# Mutating a minibinder against a Flavobacteriales protein

The target is a carboxypeptidase regulatory-like domain-containing protein from a Flavobacteriales bacterium.

Target sequence: MIRWGGLIALLGWALFPMAAHGFHIHLHGIVTEHFSGDAIKGVQVRLVKDSVDRETVITGNNGKYELYLERGYDYQIWFHRADLVTKHVNIDARKVPLFPDVPFYDMDLQMTMFTWIDGFDLELYMLPVARAEYKQSVRNLSWDVDYTKGFQARSQRLMVHYERELAVRQRRTSGKATTGQRTRRKREAKF

Starting binder: SEEQEELLETAIEILDAAKEGNEDNDEVMAALEDLMAAAIPALEEAEAASEGETEDQDWFIALTAILFGIRKAIKRGITPESKRELRRQLEALR

Backbone model:
Amino acid sequence: MIRWGGLIALLGWALFPMAAHGFHIHLHGIVTEHFSGDAIKGVQVRLVKDSVDRETVITGNNGKYELYLERGYDYQIWFHRADLVTKHVNIDARKVPLFPDVPFYDMDLQMTMFTWIDGFDLELYMLPVARAEYKQSVRNLSWDVDYTKGFQARSQRLMVHYERELAVRQRRTSGKATTGQRTRRKREAKF
Amino acid sequence: SEEQEELLETAIEILDAAKEGNEDNDEVMAALEDLMAAAIPALEEAEAASEGETEDQDWFIALTAILFGIRKAIKRGITPESKRELRRQLEALR
């Protein structure tokens, strides 16, 4: 199942005892193109721990990535490639309790990305596309479903208009096919 | 409304006509693109009629998002399971 800003996987009640690792969070998933569903190679998945860059992994041909987080910190995970709209998520592990000591949390985050186009308002993606924190009711890290539903509604509307705008631009450029098409990609703005 | 029902019925017909697997769906894809070309202006008209988000706007957005999903499924090789799920999504708009 593919979602606009990522698939919130149910990290169920199946906790894996990993006594040697203690406070580890295993974050993993796949990055795919929003409209085609194709896996995306070369995406920088940047782990930011309390506002400090700690690690970057790169997706391979299968689009998969994985990262390991420690409890007690506030994280951002940034998904970036120069030709794609950058997206991020927040994982707040600061409230993961010390007791009971759960040695392992598993989180699945599937991310969709799409091509950046110049002059289209994409400020929505300055906000995290998903966020997670510890939920005492399930004694686990959980994606905030209400936040994701709200973001998804806004992003669905944006994606409809994005597809319309892309079709309009494609009509204009197909009537004036030139070598300049490749250089336009190089000049797309990013913040 | 009658417009919404017509768009929905057309979407269901297009989905039902989609050939499973790697079969040639060029005619189905053309019909789907025509339907999206009709649905987007209807959304834009609904947006122009109100400054806030409305149920009509949400309906057209949901329809168009499902049409994107149908297009993706056909391009990737639609299956009986994905066809049934997409049909369920369309029926939910009724």
């Amino acid at each position: 199942m593919i979602r606009w800003g990522g698939l919130i996987a149910l990290l169920g009640w199946a906790l894996f005892p990993m006594a040697a690792h203690g406070f580890h969070i295993h974050l993993h998933g796949i990055v795919t193109e929003h409209f085609s569903g194709d896996a995306i190679k070369g995406v920088q998945v940047r782990l930011v721990k309390d506002s400090v860059d700690r690690e970057t992994v790169i997706t391979g041909n299968n689009g998969k990535y994985e990262l390991y987080l420690e409890r007690g910190y506030d994280y951002q995970i940034w998904f970036h490639r120069a030709d794609l709209v950058t997206k991020h998520v927040n994982i707040d592990a600061r409230k993961v309790p010390l007791f009971p000591d759960v040695p392992f949390y598993d989180m699945d985050l599937q991310m969709t990305m799409f091509t950046w186009i110049d002059g289209f308002d994409l400020e929505l993606y300055m906000l995290p596309v998903a966020r997670a924190e510890y939920k005492q009711s399930v004694r686990n890290l959980s994606w905030d479903v209400d936040y994701t539903k709200g973001f998804q509604a806004r992003s669905q509307r944006l994606m409809v208009h994005y597809e319309r705008e892309l079709a309009v631009r494609q009509r204009r450029t197909s009537g004036k096919a030139t070598t300049g098409q490749r250089t336009r990609r190089k000049r797309e703005a990013k913040f | 409304s009658e417009e919404q029902e017509e768009l929905l019925e057309t979407a269901i017909e297009i989905l039902d006509a989609a050939k499973e697997g790697n079969e040639d769906n060029d005619e189905v894809m053309a019909a789907l693109e025509d339907l999206m070309a009709a649905a987007i202006p209807a959304l834009e008209e609904a947006e122009a009629a109100s400054e806030g988000e409305t149920e009509d706007q949400d309906w057209f957005i949901a329809l168009t998002a499902i049409l994107f999903g149908i297009r993706k499924a056909i391009k990737r090789g639609i299956t009986p399971e994905s066809k049934r799920e997409l049909r369920r999504q369309l029926e939910a708009l009724r």

All structures and binding effects described here come from computation, not from measurement.

## Facing the target's helix

The starting binder is the first template, the design that each mutation is made on and compared with. Its Glu47 forms a salt bridge with target Arg157 and a hydrogen bond with target His161, so what does E47N do? It is predicted to destabilize the complex greatly, leaving no reliable pose. Asparagine is shorter and neutral, and probably cannot serve both partners.

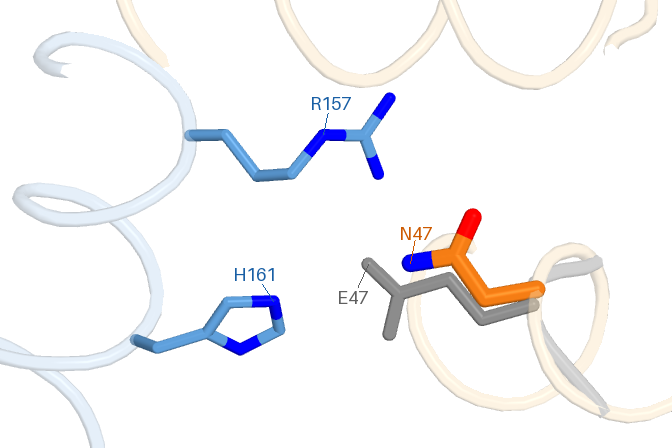
E47N is overlaid on the template's pose, with the old side chain gray, the new one orange, and target Arg157 and His161 blue. Each close-up shows one of several predicted models, with close polar atoms joined by dashes; the description keeps to bonds found in a majority of the models.

On the binder's third helix, Ile61 rests against target Gln156 and Arg157. How does I61D fare beside that arginine? The modelled interface deteriorates sharply, and the binder's position becomes uncertain. Isoleucine likely covers the nonpolar stems of these polar residues, a job that suits a carboxylate poorly.

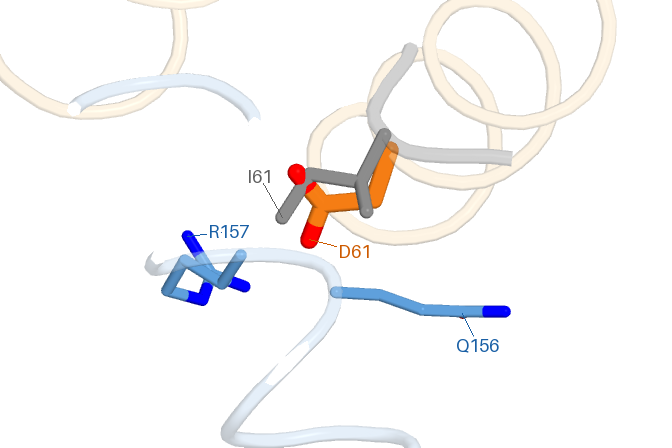
I61D is superimposed on the template beside target Gln156 and Arg157.

Binder Glu44 pairs with target Arg164. What happens when E44Q keeps the shape but removes the charge? A large destabilization is predicted, with no dependable arrangement of the chains. Since the size hardly changes, the negative charge appears to be what matters.

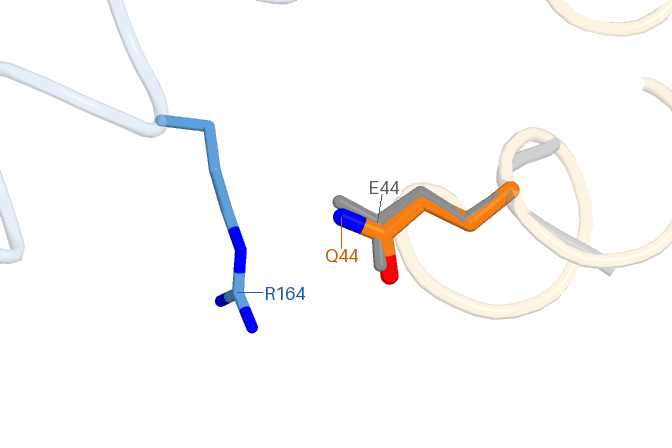
E44Q appears in the template's pose with target Arg164.

Back at binder Glu47, how does E47W suit its partners, target Arg157 and His161? The modelled interface deteriorates severely, and no clear binding mode emerges. Tryptophan can stack against either kind of side chain, but this site seems to need glutamate's charge and reach.

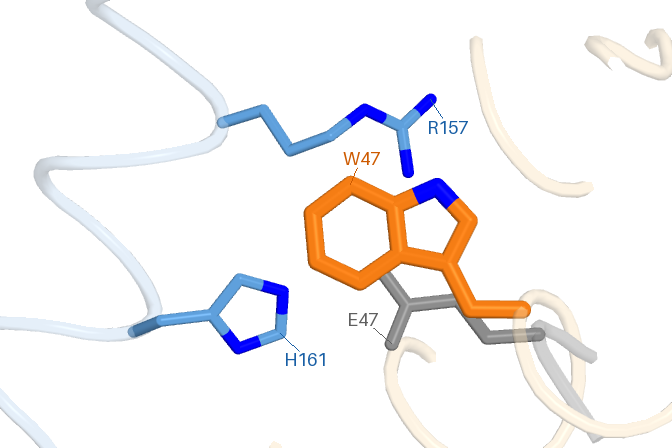
E47W is laid onto the template near target Arg157 and His161.

## The target's loop and neighboring helix

Binder Lys75 has no lasting contact with the target. What follows from K75H? This step is predicted to stabilize the complex greatly, and the variant becomes the template. His75 lies against Ser36 in the target's loop and hydrogen-bonds to nearby Asp38. A compact ring may offer packing and a polar partner more steadily than a flexible lysine does.

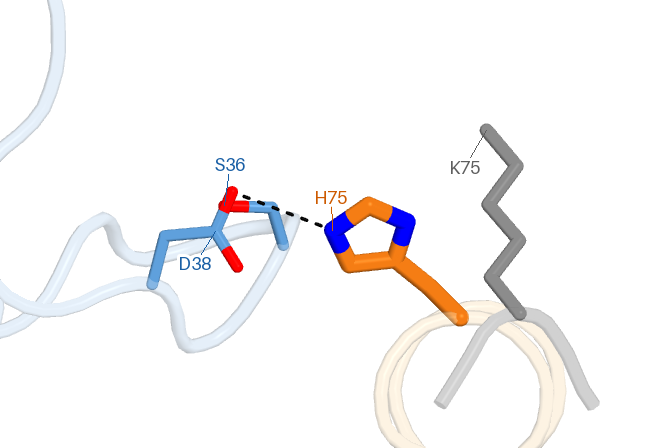
K75H is shown with target Ser36 and Asp38.

Leu43, on the binder's second helix, only grazes target Val160 and His161. Does L43D make a difference? The modelled interface deteriorates drastically, and the binder cannot be placed with confidence. Such light contacts hardly explain this, though a charge may be costly in a largely nonpolar spot.

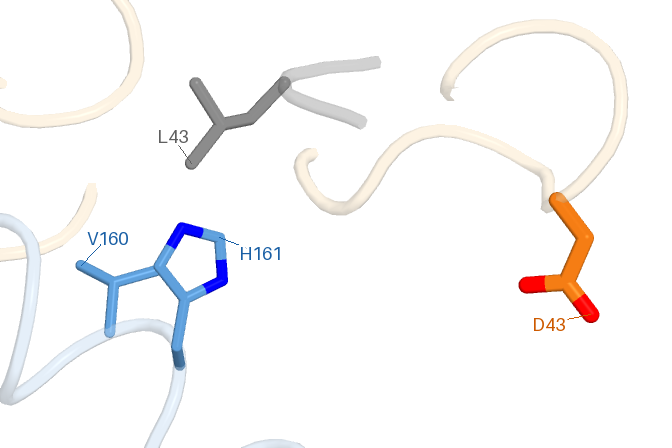
L43D is overlaid on the template beside target Val160 and His161.

In the template, Glu44 both leans on target Arg164 and forms a salt bridge with it. What comes of reversing the charge with E44K? The mutation is predicted to destabilize the complex strongly and gives no trustworthy pose. Lysine probably repels the arginine, although E44Q suggests that losing the acid is damaging enough.

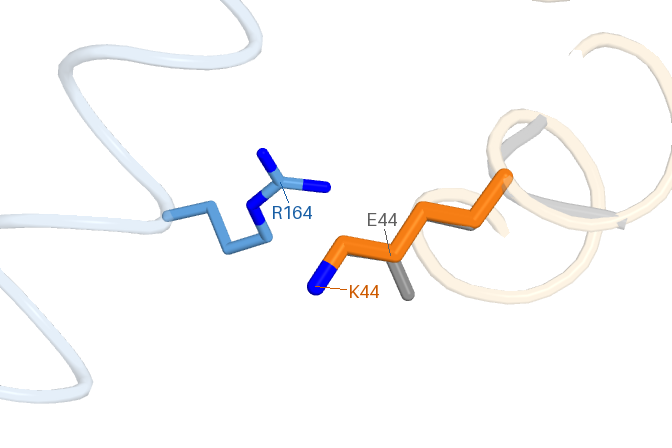
E44K is set in the template's pose next to target Arg164.

Binder Lys72 stretches along target Phe35, Ser36 and Gly37 and hydrogen-bonds to the backbone of target His34. How does the complex respond to K72S? Here the modelled interface deteriorates greatly. Ser72 bonds to the backbone of target Ser36 instead, and the binder shifts. Its Ile40 gains contact with target Val160, and its Thr64 and Phe68 with target Gln156, but target Arg157 loses packing from binder Glu53 and its salt bridge with binder Asp58. Serine is probably too short to span the loop.

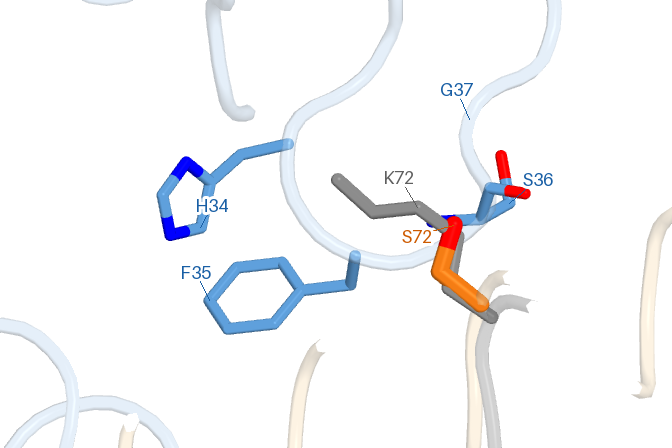
K72S is drawn with target His34, Phe35, Ser36 and Gly37.

Binder Phe68 sits among target Phe35, Val160 and Glu163, touching both loop and helix. What does the added hydroxyl of F68Y do? It is predicted to destabilize the complex by a wide margin. Tyr68 keeps the helix contacts but loses target Phe35, while binder Lys72 comes away from target Ser36. The polar tip may disturb the fit against the loop.

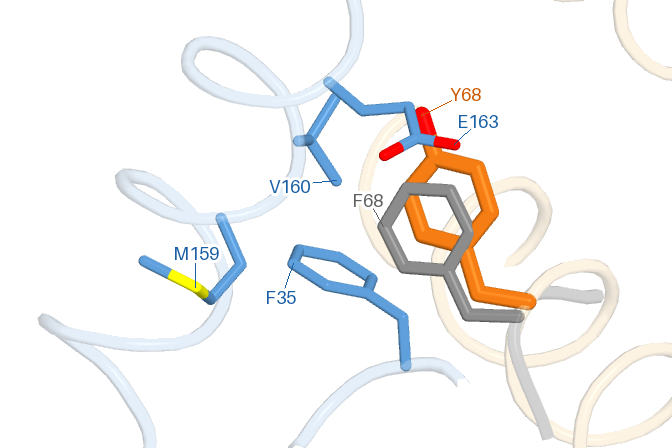
F68Y is shown among target Phe35, Met159, Val160 and Glu163.

## Along the helix from Gln156 to Arg164

Binder Arg71 forms a salt bridge with target Glu163, so where does R71E lead? The modelled interface deteriorates steeply, with no well-defined pose. The likely cause is that an attractive pair gives way to two acids facing each other.

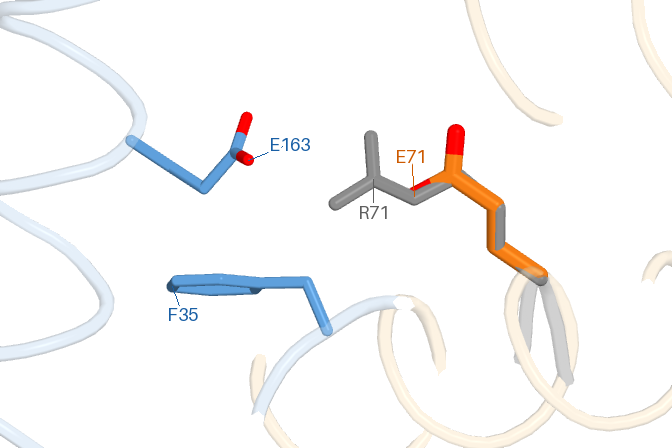
R71E is superimposed on the template with target Phe35 and Glu163.

The binder's small Ala65 touches target Gln156. What is the effect of lengthening it with A65M? The modelled interface improves, and Met65 joins His75 in the template. Methionine still meets Gln156, perhaps covering more of it. Elsewhere, binder Ile40 gains target Val160 and Glu163. However, binder Asp58 loses its salt bridge with target Arg157, binder Phe68 leaves Val160, and binder Glu33 approaches the like-charged Glu163. With changes this mixed, no single contact explains the gain.

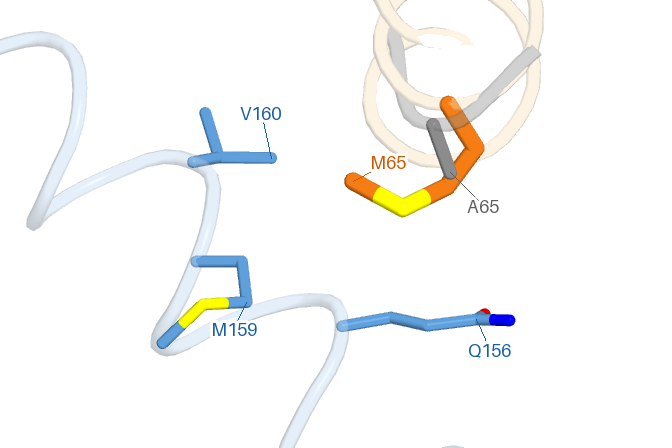
A65M appears with target Gln156, Met159 and Val160.

Binder Ile61 still lies against target Gln156 and Arg157. What if I61R puts a long, positive side chain there? The prediction is a major destabilization, without a credible pose. Repulsion from Arg157 may contribute, but since aspartate also fares badly, lost nonpolar packing is the simpler reading.

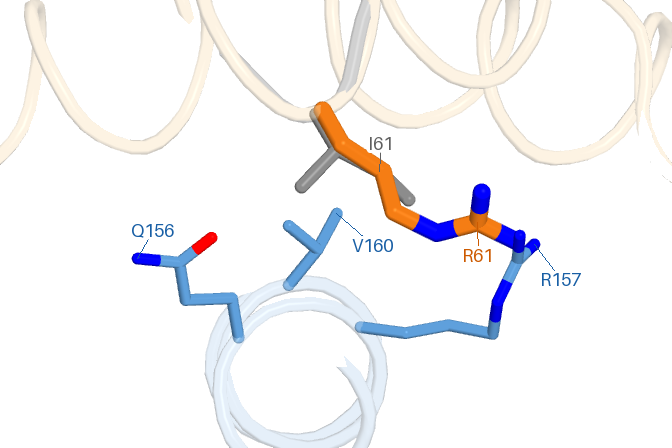
I61R is laid onto the template near target Gln156, Arg157 and Val160.

Binder Leu43 now rests on target Val160. How does the larger side chain of L43W fit? This step is predicted to destabilize the complex heavily. Trp43 reaches target Val160 and His161, and binder Ile61 gains Val160. Yet binder Ile40 loses that valine, and binder Glu47 loses its hydrogen bond to His161. The double ring seems to crowd its neighbors.

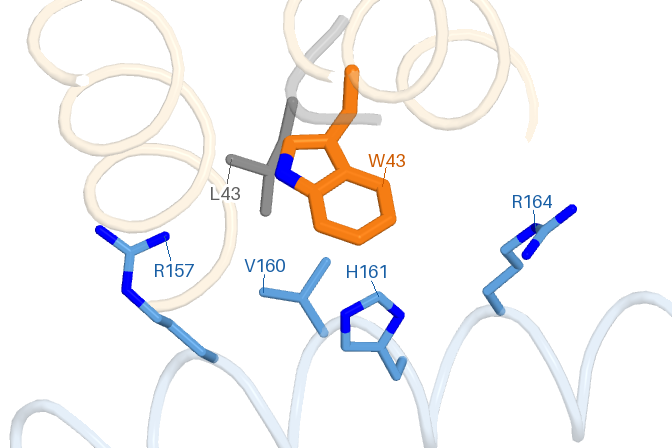
L43W is drawn beside target Arg157, Val160, His161 and Arg164.

What about L43F, which replaces the same leucine on target Val160 with a single ring? The modelled interface improves, and the template takes on this mutation too. Phe43 contacts target Arg157, Val160 and His161, and binder Ile61 gains Val160, with nothing lost elsewhere. Phenylalanine apparently fills the space better than leucine while avoiding tryptophan's crowding.

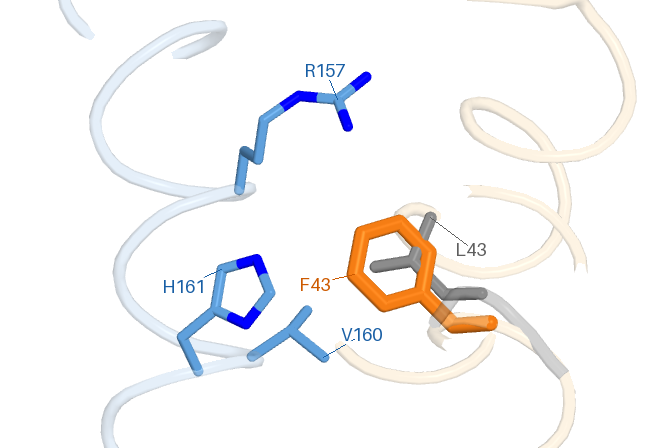
L43F is shown with target Arg157, Val160 and His161.

Binder Arg71 remains paired with target Glu163. How does R71M, long but neutral, compare? It is predicted to destabilize the complex severely, and the docking becomes unreliable. Methionine brings no repelling charge, so the missing salt bridge probably accounts for much of the harm from both mutations here.

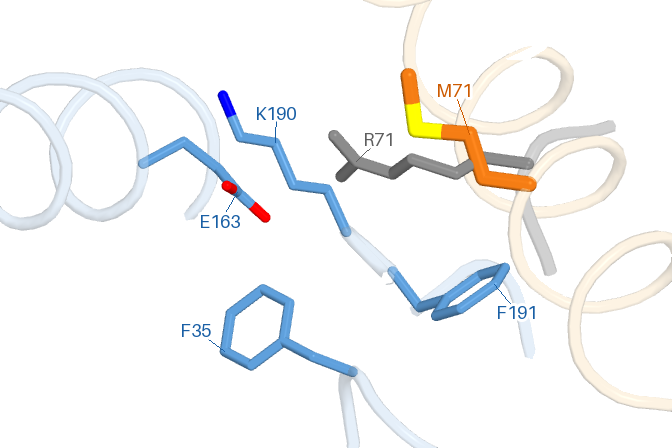
R71M appears with target Phe35, Glu163, Lys190 and Phe191.

Binder Ile61 now touches target Gln156, Arg157 and Val160. What results from making it aromatic with I61W? The modelled interface deteriorates badly, and no convincing pose remains. Taken with the charged variants, this suggests that the position needs modest size as well as nonpolar character.

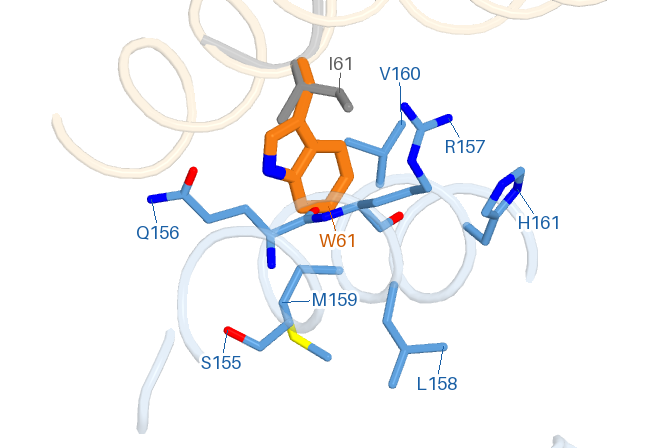
I61W is overlaid on the template along target residues Ser155 to His161.

## The loop at Gly37 and Asp38

Binder Arg76 lies against target Ser36 and Gly37, hydrogen-bonds to the Gly37 backbone, and forms a salt bridge with target Asp38. What does R76K change? The modelled interface fares about the same, and the template keeps arginine. Lys76 retains only the packing and backbone bond at Gly37, so the other contacts may add little at this position.

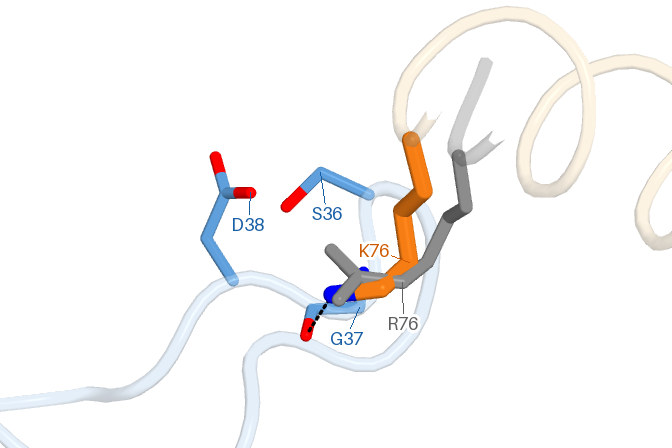
R76K is drawn with target Ser36, Gly37 and Asp38.

## The whole interface

The best design carries K75H, A65M and L43F, which together are predicted to stabilize the complex greatly relative to the start.

Its sequence is: SEEQEELLETAIEILDAAKEGNEDNDEVMAALEDLMAAAIPAFEEAEAASEGETEDQDWFIALTMILFGIRKAIHRGITPESKRELRRQLEALR

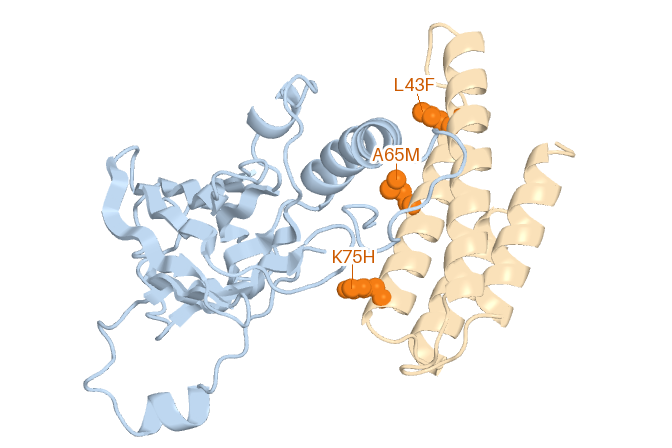
The whole complex shows the target in pale blue and the binder in pale orange, with binder Phe43, Met65 and His75 as orange spheres.

Along the target's helix, the predictions favor a nonpolar center bordered by complementary charges. Binder Ile61 and Phe43 cover the area around target Val160, with binder Met65 against target Gln156. Around them, binder Glu44 pairs with target Arg164, binder Glu47 with target Arg157 and His161, and binder Arg71 with target Glu163.

At the target's loop, they favor binder Phe68 against target Phe35, a long Lys72 reaching the loop backbone, and His75 beside target Ser36 and Asp38. Binder position 76 accepts arginine or lysine.

In the binder, the predictions argue against removing the charges at 44, 47 and 71, burying charge or tryptophan at 43 or 61, adding a hydroxyl at 68, and shortening 72 to serine.